# Side-chain swaps in a minibinder against a Curtobacterium HAD domain-containing protein

The target is a HAD domain-containing protein from an unclassified Curtobacterium.

Target sequence: MPQPVLYLDVDDCLAADYAGRVWSGETVKLTVTQKLGGGFGMVRHTTFSYALLDALNQVVQDFGVELVWHSSWCEDLLVARKLVPKFRGVLTGGRVTPYPCGEDGELGLWKRDALLRDQASDERPFVWVDDTEVPEYGDEVRTLTTPTPSLLIAPVPGLGLTPAHVELMREFYASLA

Starting binder sequence: VIFFKDGKIEFEIKVKKGKKEETYTVFKEVDPDESLEEIKKKVKELIEFAKKRIEKEIKRRLG

This is the structural model for those sequences.
Amino acid sequence: MPQPVLYLDVDDCLAADYAGRVWSGETVKLTVTQKLGGGFGMVRHTTFSYALLDALNQVVQDFGVELVWHSSWCEDLLVARKLVPKFRGVLTGGRVTPYPCGEDGELGLWKRDALLRDQASDERPFVWVDDTEVPEYGDEVRTLTTPTPSLLIAPVPGLGLTPAHVELMREFYASLA
Amino acid sequence: VIFFKDGKIEFEIKVKKGKKEETYTVFKEVDPDESLEEIKKKVKELIEFAKKRIEKEIKRRLG
Repeated sequence: MPQPVLYLDVDDCLAADYAGRVWSGETVKLTVTQKLGGGFGMVRHTTFSYALLDALNQVVQDFGVELVWHSSWCEDLLVARKLVPKFRGVLTGGRVTPYPCGEDGELGLWKRDALLRDQASDERPFVWVDDTEVPEYGDEVRTLTTPTPSLLIAPVPGLGLTPAHVELMREFYASLA
Repeated sequence: VIFFKDGKIEFEIKVKKGKKEETYTVFKEVDPDESLEEIKKKVKELIEFAKKRIEKEIKRRLG
């Protein structure tokens, strides 16, 4: 059986302002400074729950899932450089989706296109977690990747992934055996 | 809103798209010995940077 995949967005998926409403335990607010050259930069804010990180890491480990970061945090490798080091040793080793550079009128399709390109090169069962892309492009992606099994999850913005979503992910990956 | 913090000019923008509201903060580094005219120029540059960058962030995040 080919190695299953998780395409994971960060904002409003792994990280959400109100994650503490759906996960018990400690939440952390992180402020990240991204320098963009010429003395310019951006400040990014994120909130995450260690309980979610642990639950998701357990899914990834239990089922041998390839984690693929599929997020604007892939710009400048920020997810690997600034987020994962704060996760206390979980969700390590994820592959970073190349973030598009340049000015392209089709930049809004980059997540859909990168996922489809990844699946075209190596068809593997997958979960796609993205609060905005899944509602917009999920039906098309499922059609274009048929018959490859997939589970598409669109978390509620502000809440992110919930224990129920993680259980659905576990059920999906278990069904592949 | 524009403010000064820790050797930076920061510019905070709130953008509403649909029912989602997001806050974007961009900055430009400043030297402690810069003149008022140099700082004014950097403020203008930061505003232009912010317009371009936030348009990109909205497109890339939302598709």

All structures and outcomes here come from prediction rather than measurement.

## Design 1: Y24F and T25I

Benchmarked against the starting binder, the Y24F/T25I variant ranks higher for predicted binding. Both swaps remove a hydroxyl from the binder's third strand. Residue 24 still grazes the target's Met42, and residue 25 keeps its backbone hydrogen bond and packing with the target's Val43. These nonpolar neighbors may prefer greasier partners, although the contacts hardly change. This design becomes the reference, the best so far and the base for further swaps.

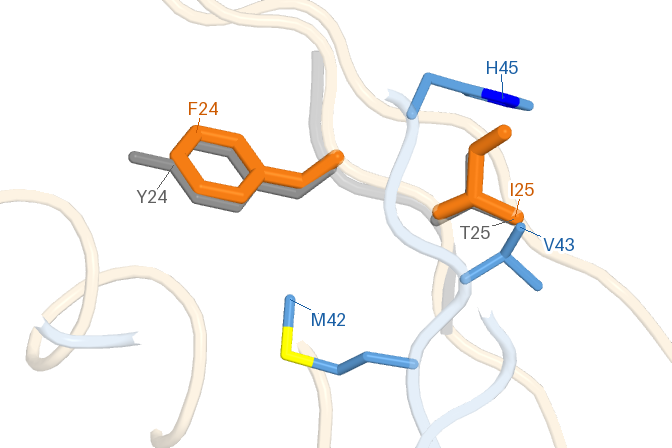
T25I and Y24F near the target's Met42, Val43 and His45, with old side chains gray, new ones orange and target residues blue. Only one of the repeated predictions is pictured each time, with dashes for its possible hydrogen bonds; only those that persist from model to model count as bonds in the text.

## Design 2: F27L, R61Y and L62Y

With F27L, R61Y and L62Y, predicted binding strength seems lower than for the reference. The binder's Phe27, on the third strand, spans the target's Thr33 and Phe40 through Val43, whereas leucine reaches only Gly41. In the binder's terminal loop, Tyr61 meets the target's Thr132 and Tyr62 brushes its Tyr137. Losing the broad ring plausibly outweighs these additions, and the reference stands.

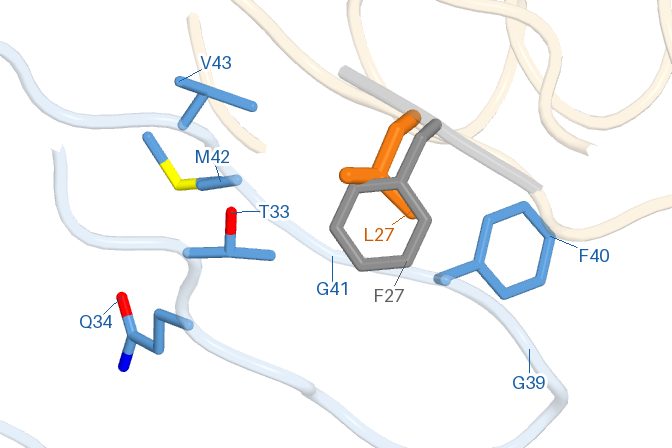
F27L beside the target's Thr33 and Gly39 through Val43.

## Design 3: R60T and R61K

Calculations indicate that R60T with R61K favors complex formation. At the end of the binder's helix, Thr60 keeps the hydrogen bond to the target's Tyr99 and trades contact with its Leu107 for a backbone hydrogen bond to Trp110. Lys61 replaces an unfavorable approach to the target's Arg44 with a salt bridge to Asp11 and a backbone hydrogen bond to Thr132. Either swap could be responsible, and both enter the reference.

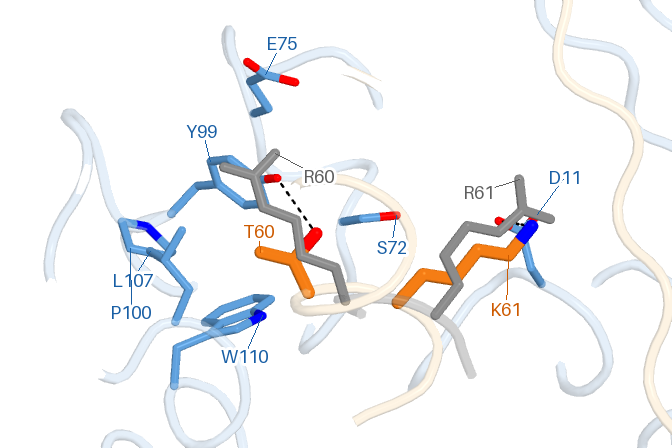
R60T and R61K with the target's Asp11, Tyr99, Leu107 and Trp110.

## Design 4: E57R and L62N

If we introduce E57R and L62N, we see looser predicted binding. Glu57, on the binder's helix, touches the target's Met42 and pairs with its Arg44. Arginine loses both contacts and puts like charges together, a likely cost. The binder's Asn62 makes no lasting contact, and its Lys61 loses the bridge to the target's Asp11. Neither swap is kept.

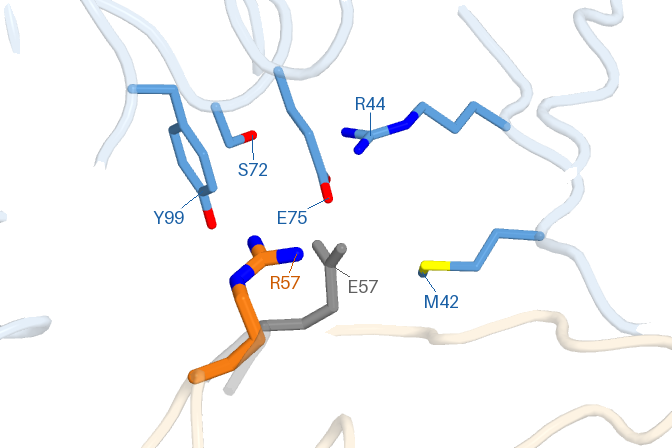
E57R near the target's Met42, Arg44 and Glu75.

## Design 5: R53T and K59N

According to the prediction, R53T with K59N makes the binder much worse at holding the target. The long helix residue Arg53 lies against the target's Leu36 and Met42 and forms a salt bridge with Glu75, despite nearby Arg44. Short, neutral threonine retains only Met42. A new backbone hydrogen bond from the binder's Asn59 to the target's Gly108 apparently cannot compensate, so the reference stays.

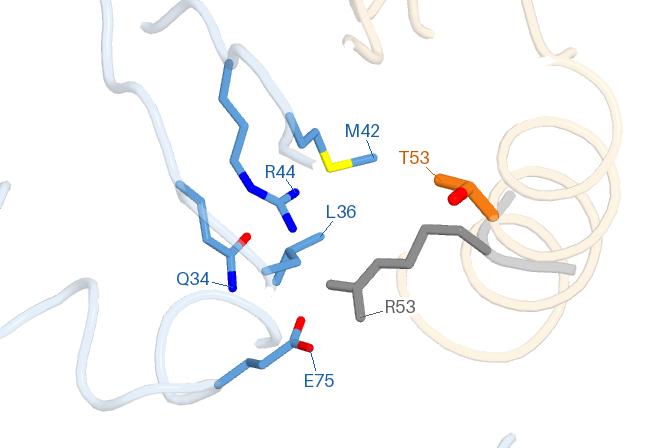
R53T among the target's Leu36, Met42, Arg44 and Glu75.

## Design 6: K28R and R53E

After K28R and R53E, the binder is expected to hold the target more loosely than the reference does. On the third strand, Arg28 preserves lysine's hydrogen bond to the target's Gly38 backbone but loses contact with Gly39. The binder's Glu53 touches only the target's Met42 and cannot pair with the equally acidic Glu75, again suggesting that this bridge matters. Both swaps are dropped.

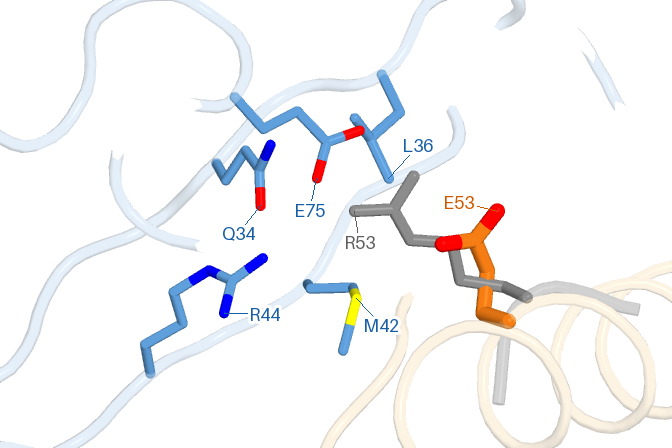
R53E with the target's Leu36, Met42, Arg44 and Glu75.

## Design 7: R53Y and L62N

Against the reference, the R53Y/L62N variant ranks far lower for predicted binding and is discarded. The binder cannot be placed reliably, so no new contacts can be read. L62N accompanied a milder loss in design 4, which casts suspicion on replacing the binder's flexible, charged Arg53 with a rigid, neutral ring.

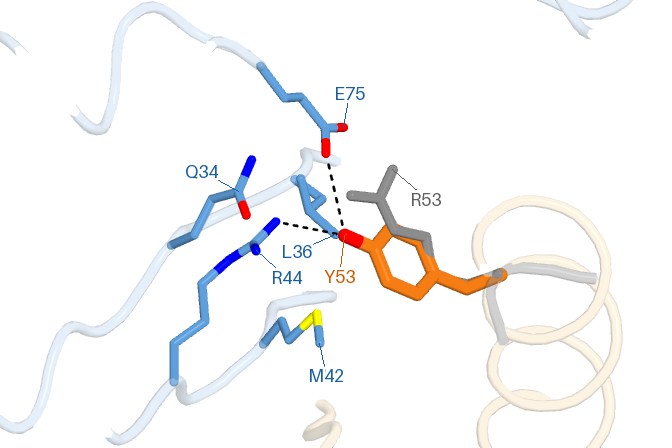
R53Y near the target's Leu36, Met42 and Glu75.

## Design 8: K28Y and T60H

With K28Y and T60H, computed binding strength seems far below that of the reference. The binder's His60 keeps the hydrogen bond to the target's Tyr99 and lies against Leu107 and Trp110, but loses the backbone bond to the latter. The binder's Tyr28 no longer bonds to the target's Gly38, and neighboring Phe27 loses the target's Phe40. Lost hydrogen bonds may outweigh the added packing. The reference stands.

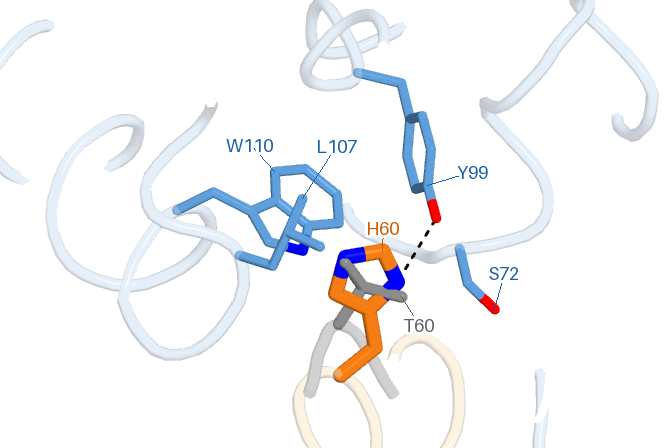
T60H beside the target's Tyr99, Leu107 and Trp110.

## Design 9: E29D, K59R and K61N

Calculations indicate that E29D, K59R and K61N together disfavor complex formation. Shortening the binder's strand residue Glu29 breaks its salt bridge to the target's Lys35. Neutral Asn61 gives up the bridge to the target's Asp11, hydrogen bonding instead to Gly108 and Glu133. The binder's Arg59 gains contacts with the target's Leu107 and Gly108, but the lost charge pairs may count for more. None is kept.

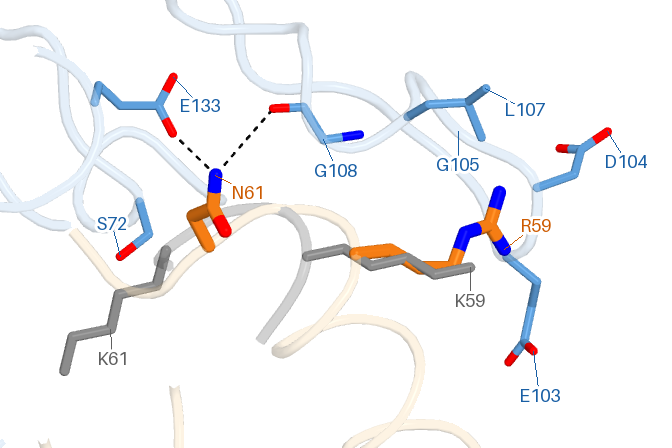
K61N and K59R near the target's Leu107, Gly108 and Glu133.

## Design 10: F27L and K28R

Introducing F27L and K28R gives looser predicted binding. The binder's Leu27 again reaches only the target's Gly41, while Arg28 again loses the target's Gly39. The binder's Glu29 also parts from the target's Lys35. Even conservative swaps seem to disturb this stretch of strand, and the reference is unchanged.

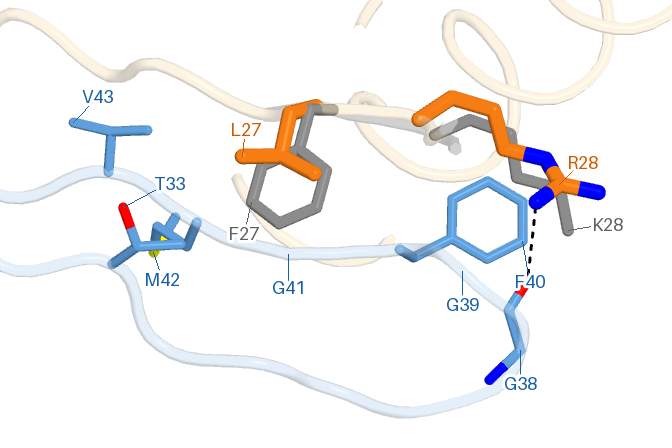
F27L and K28R along the target's Gly38 through Val43.

## Design 11: V26I and T60N

According to the prediction, V26I with T60N makes the binder about as good as before at holding the target. The larger strand residue Ile26 settles against the target's Met42, and the binder's Asn60 hydrogen bonds to the target's Tyr99 and Trp110. The binder's Glu29 loses its salt bridge, so gains and losses may cancel. The reference stays.

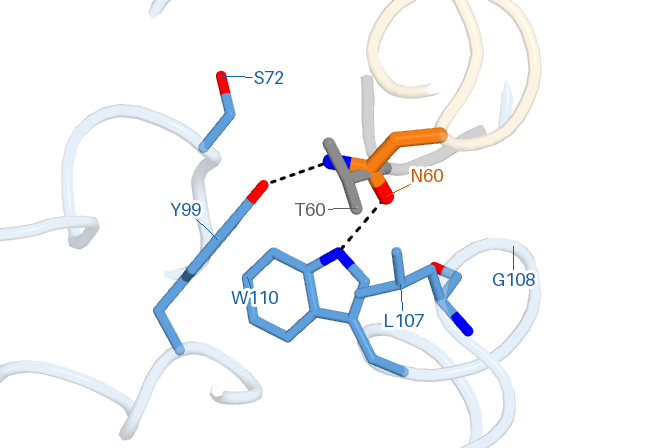
T60N with the target's Tyr99, Leu107 and Trp110.

## Design 12: E22K and K56R

After E22K and K56R, the modelled binder holds the target more tightly than the reference does. Glu22, on the third strand, sits uncomfortably near the target's Asp12, whereas lysine pairs with Asp11, though it also approaches Arg44. On the helix, Lys56 simply rests against the target's Tyr99. Arginine's guanidinium group offers more donors, and Arg56 hydrogen bonds to Tyr99 and the Pro100 backbone while also touching Leu107.

The binder's Lys61 now pairs with the target's Glu133, while its Glu57 loses the bridge to Arg44, which thus appears dispensable. Both swaps enter the reference, sharing the credit.

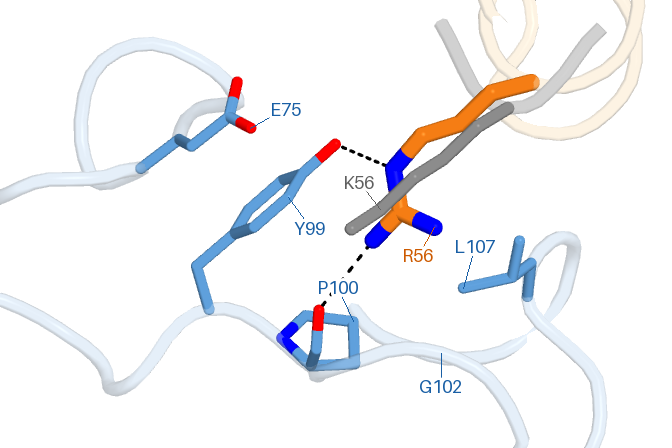
K56R beside the target's Tyr99, Pro100 and Leu107.

## Design 13: F27E and L46M

Benchmarked against the reference, the F27E/L46M variant ranks far lower for predicted binding. Glu27 brings a charge to a largely nonpolar patch and retains only the target's Gly41. The binder's Glu29 loses its bonds to the target's Lys35 and Gly39, suggesting a loosened strand. Met46, on the binder's helix, meets the target's Phe40 more fully, but neither swap is kept.

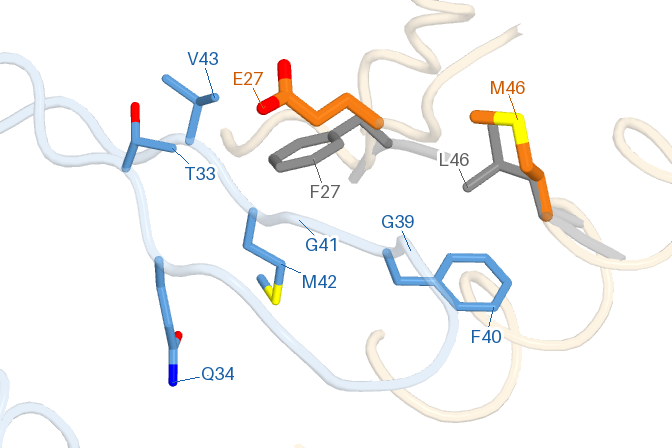
F27E and L46M near the target's Thr33 and Gly39 through Val43.

## Design 14: F27H and E57W

With F27H and E57W, predicted binding strength seems far lower than for the reference. Histidine is aromatic but smaller and more polar than phenylalanine, and it too reaches only the target's Gly41. The binder's Trp57 finds no lasting partner, though Glu57 had little contact left to lose. Position 27 is the likelier cause, and the reference stands.

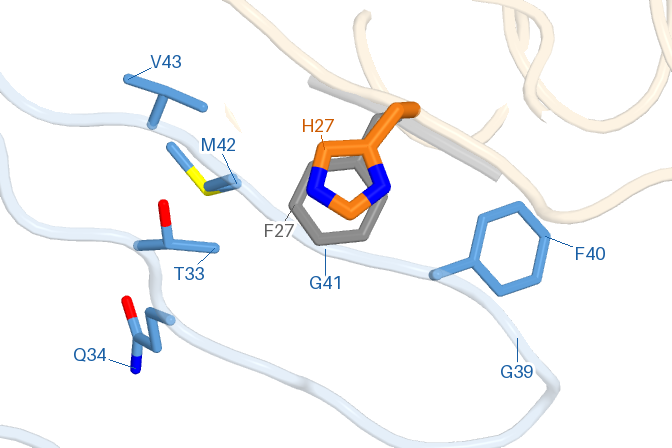
F27H beside the target's Thr33, Phe40, Gly41 and Val43.

## Design 15: F27E and R53A

Calculations indicate that F27E with R53A strongly disfavors complex formation, and the design is discarded. No dependable bound structure emerges. The swaps remove both the ring that covers the target's strand and the charge that pairs with its Glu75, probably weakening two anchors at once.

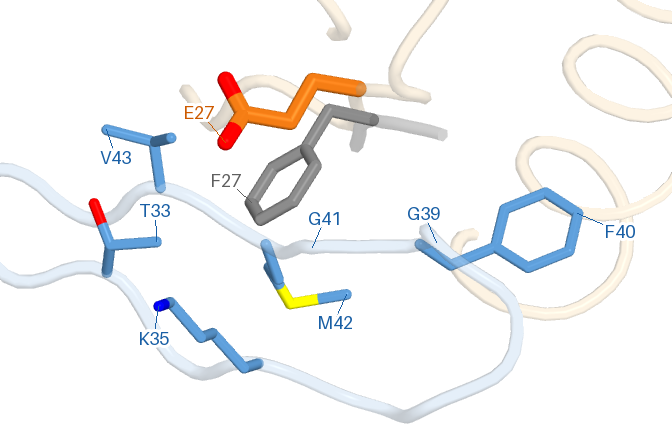
F27E with the target's Thr33, Lys35 and Gly39 through Val43.

## Design 16: I25L and F49I

If we introduce I25L and F49I, we see much looser predicted binding. The binder's Leu25 keeps isoleucine's contacts with the target's Val43. On the helix, Phe49 spans the target's Leu36 and Phe40, but the smaller Ile49 reaches only Phe40. The binder's Glu29 also loses its salt bridge. Reduced hydrophobic cover may contribute, though the contacts hardly explain so large a drop. Neither swap is kept.

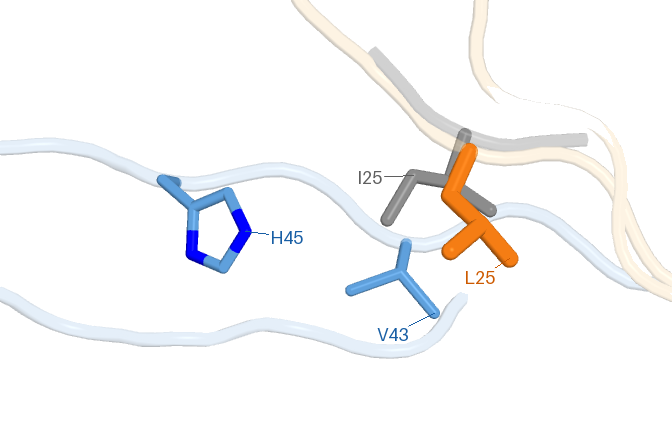
I25L next to the target's Val43 and His45.

## Design 17: I25F and E57L

According to the prediction, I25F with E57L makes the binder worse at holding the target. Phe25 keeps the backbone bond to the target's Val43, but its ring lies against His45 instead, perhaps because it is too bulky for isoleucine's place. The binder's Leu57 only skims the target's Met42, and its Lys61 loses the bonds to the target's Gly108 and Glu133. The reference stays.

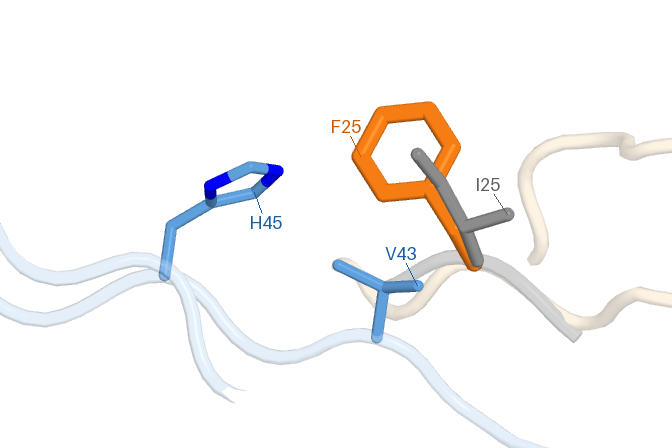
I25F with the target's Val43 and His45.

## Design 18: K8R, K14R and K61R

After K8R, K14R and K61R, the binder is predicted to hold the target more tightly than the reference does. On the second strand, Arg8 just reaches the target's Thr33 and Val43, while Arg14 makes no lasting contact. Arg61 retains lysine's contacts with the target's Gly108, Thr132 and Glu133, exchanging Glu136 for Tyr137. These modest shifts do not single out a cause. All three swaps enter the reference.

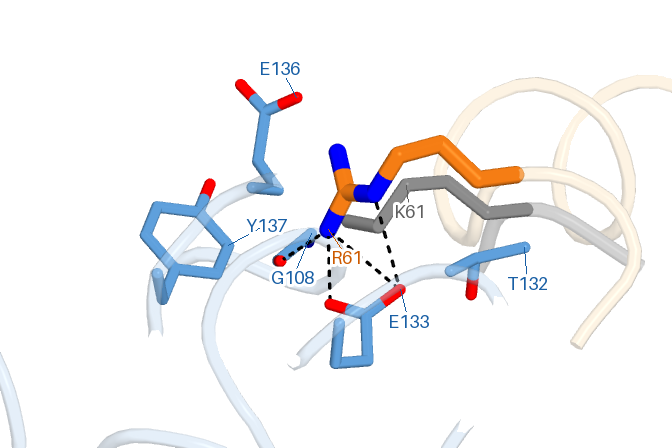
K61R among the target's Gly108, Thr132, Glu133, Glu136 and Tyr137.

## Design 19: E34D and R61K

Against the reference, the E34D/R61K variant ranks about equally for predicted binding and is not adopted. The binder's loop residue 34 stays clear of the target, while Lys61 pairs with the target's Glu133 and Glu136. Either basic residue seems to serve here, so K61R alone is unlikely to explain the previous gain.

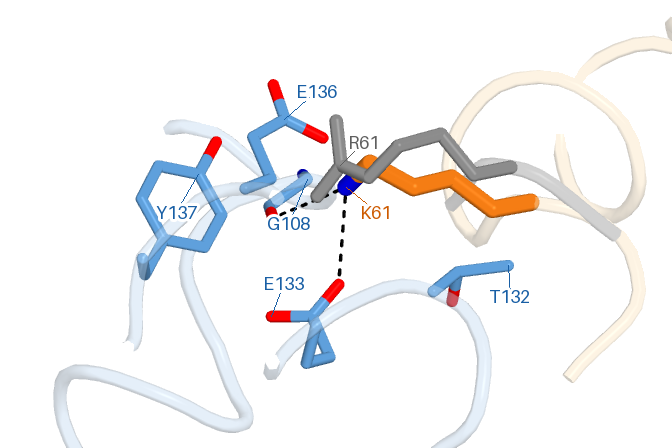
R61K near the target's Gly108, Glu133, Glu136 and Tyr137.

## The resulting binder

Design 18 is the best overall, with a confidently modelled interface and far better predicted binding than the start. It carries K8R, K14R, E22K, Y24F, T25I, K56R and R60T, with position 61 back at arginine.

Final binder sequence: VIFFKDGRIEFEIRVKKGKKEKTFIVFKEVDPDESLEEIKKKVKELIEFAKKRIEREIKTRLG

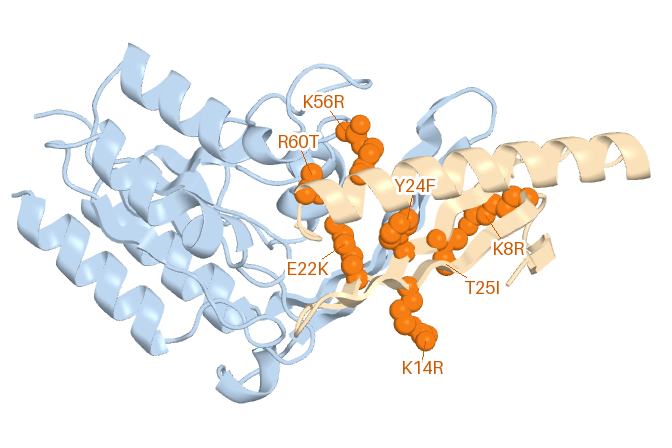
The final complex, with the target pale blue, the binder pale orange and side chains that differ from the start as orange spheres.

## What this target wants

The predictions favor a binder strand that forms backbone hydrogen bonds with the target's Gly39, Gly41 and Val43, with hydrophobic side chains covering that region. Phe27 is central, flanked by Phe24 and Ile25, while the helix contributes Leu46 and Phe49 against the target's Phe40. The binder's Lys28 and Glu29 secure the end of the strand through the target's Gly38 and Lys35.

Around this core, they favor long, basic binder side chains. Lys20 and Lys22 face the target's Asp11, Asp12 and Asp131, Arg53 pairs with its Glu75, and arginine or lysine at 61 pairs with its Glu133. The binder's Arg56 supplies hydrogen bonds to the target's Tyr99 and Pro100, and a small polar residue suits binder position 60.

Because the swaps come in groups, individual assignments remain inferences. The predictions argue most consistently against replacing the binder's Phe27 or Arg53. More tentatively, they discourage shrinking Phe49, placing rings at 25, 28 or 60, removing the charge at 61, and putting a positive charge at 57, opposite the target's Arg44.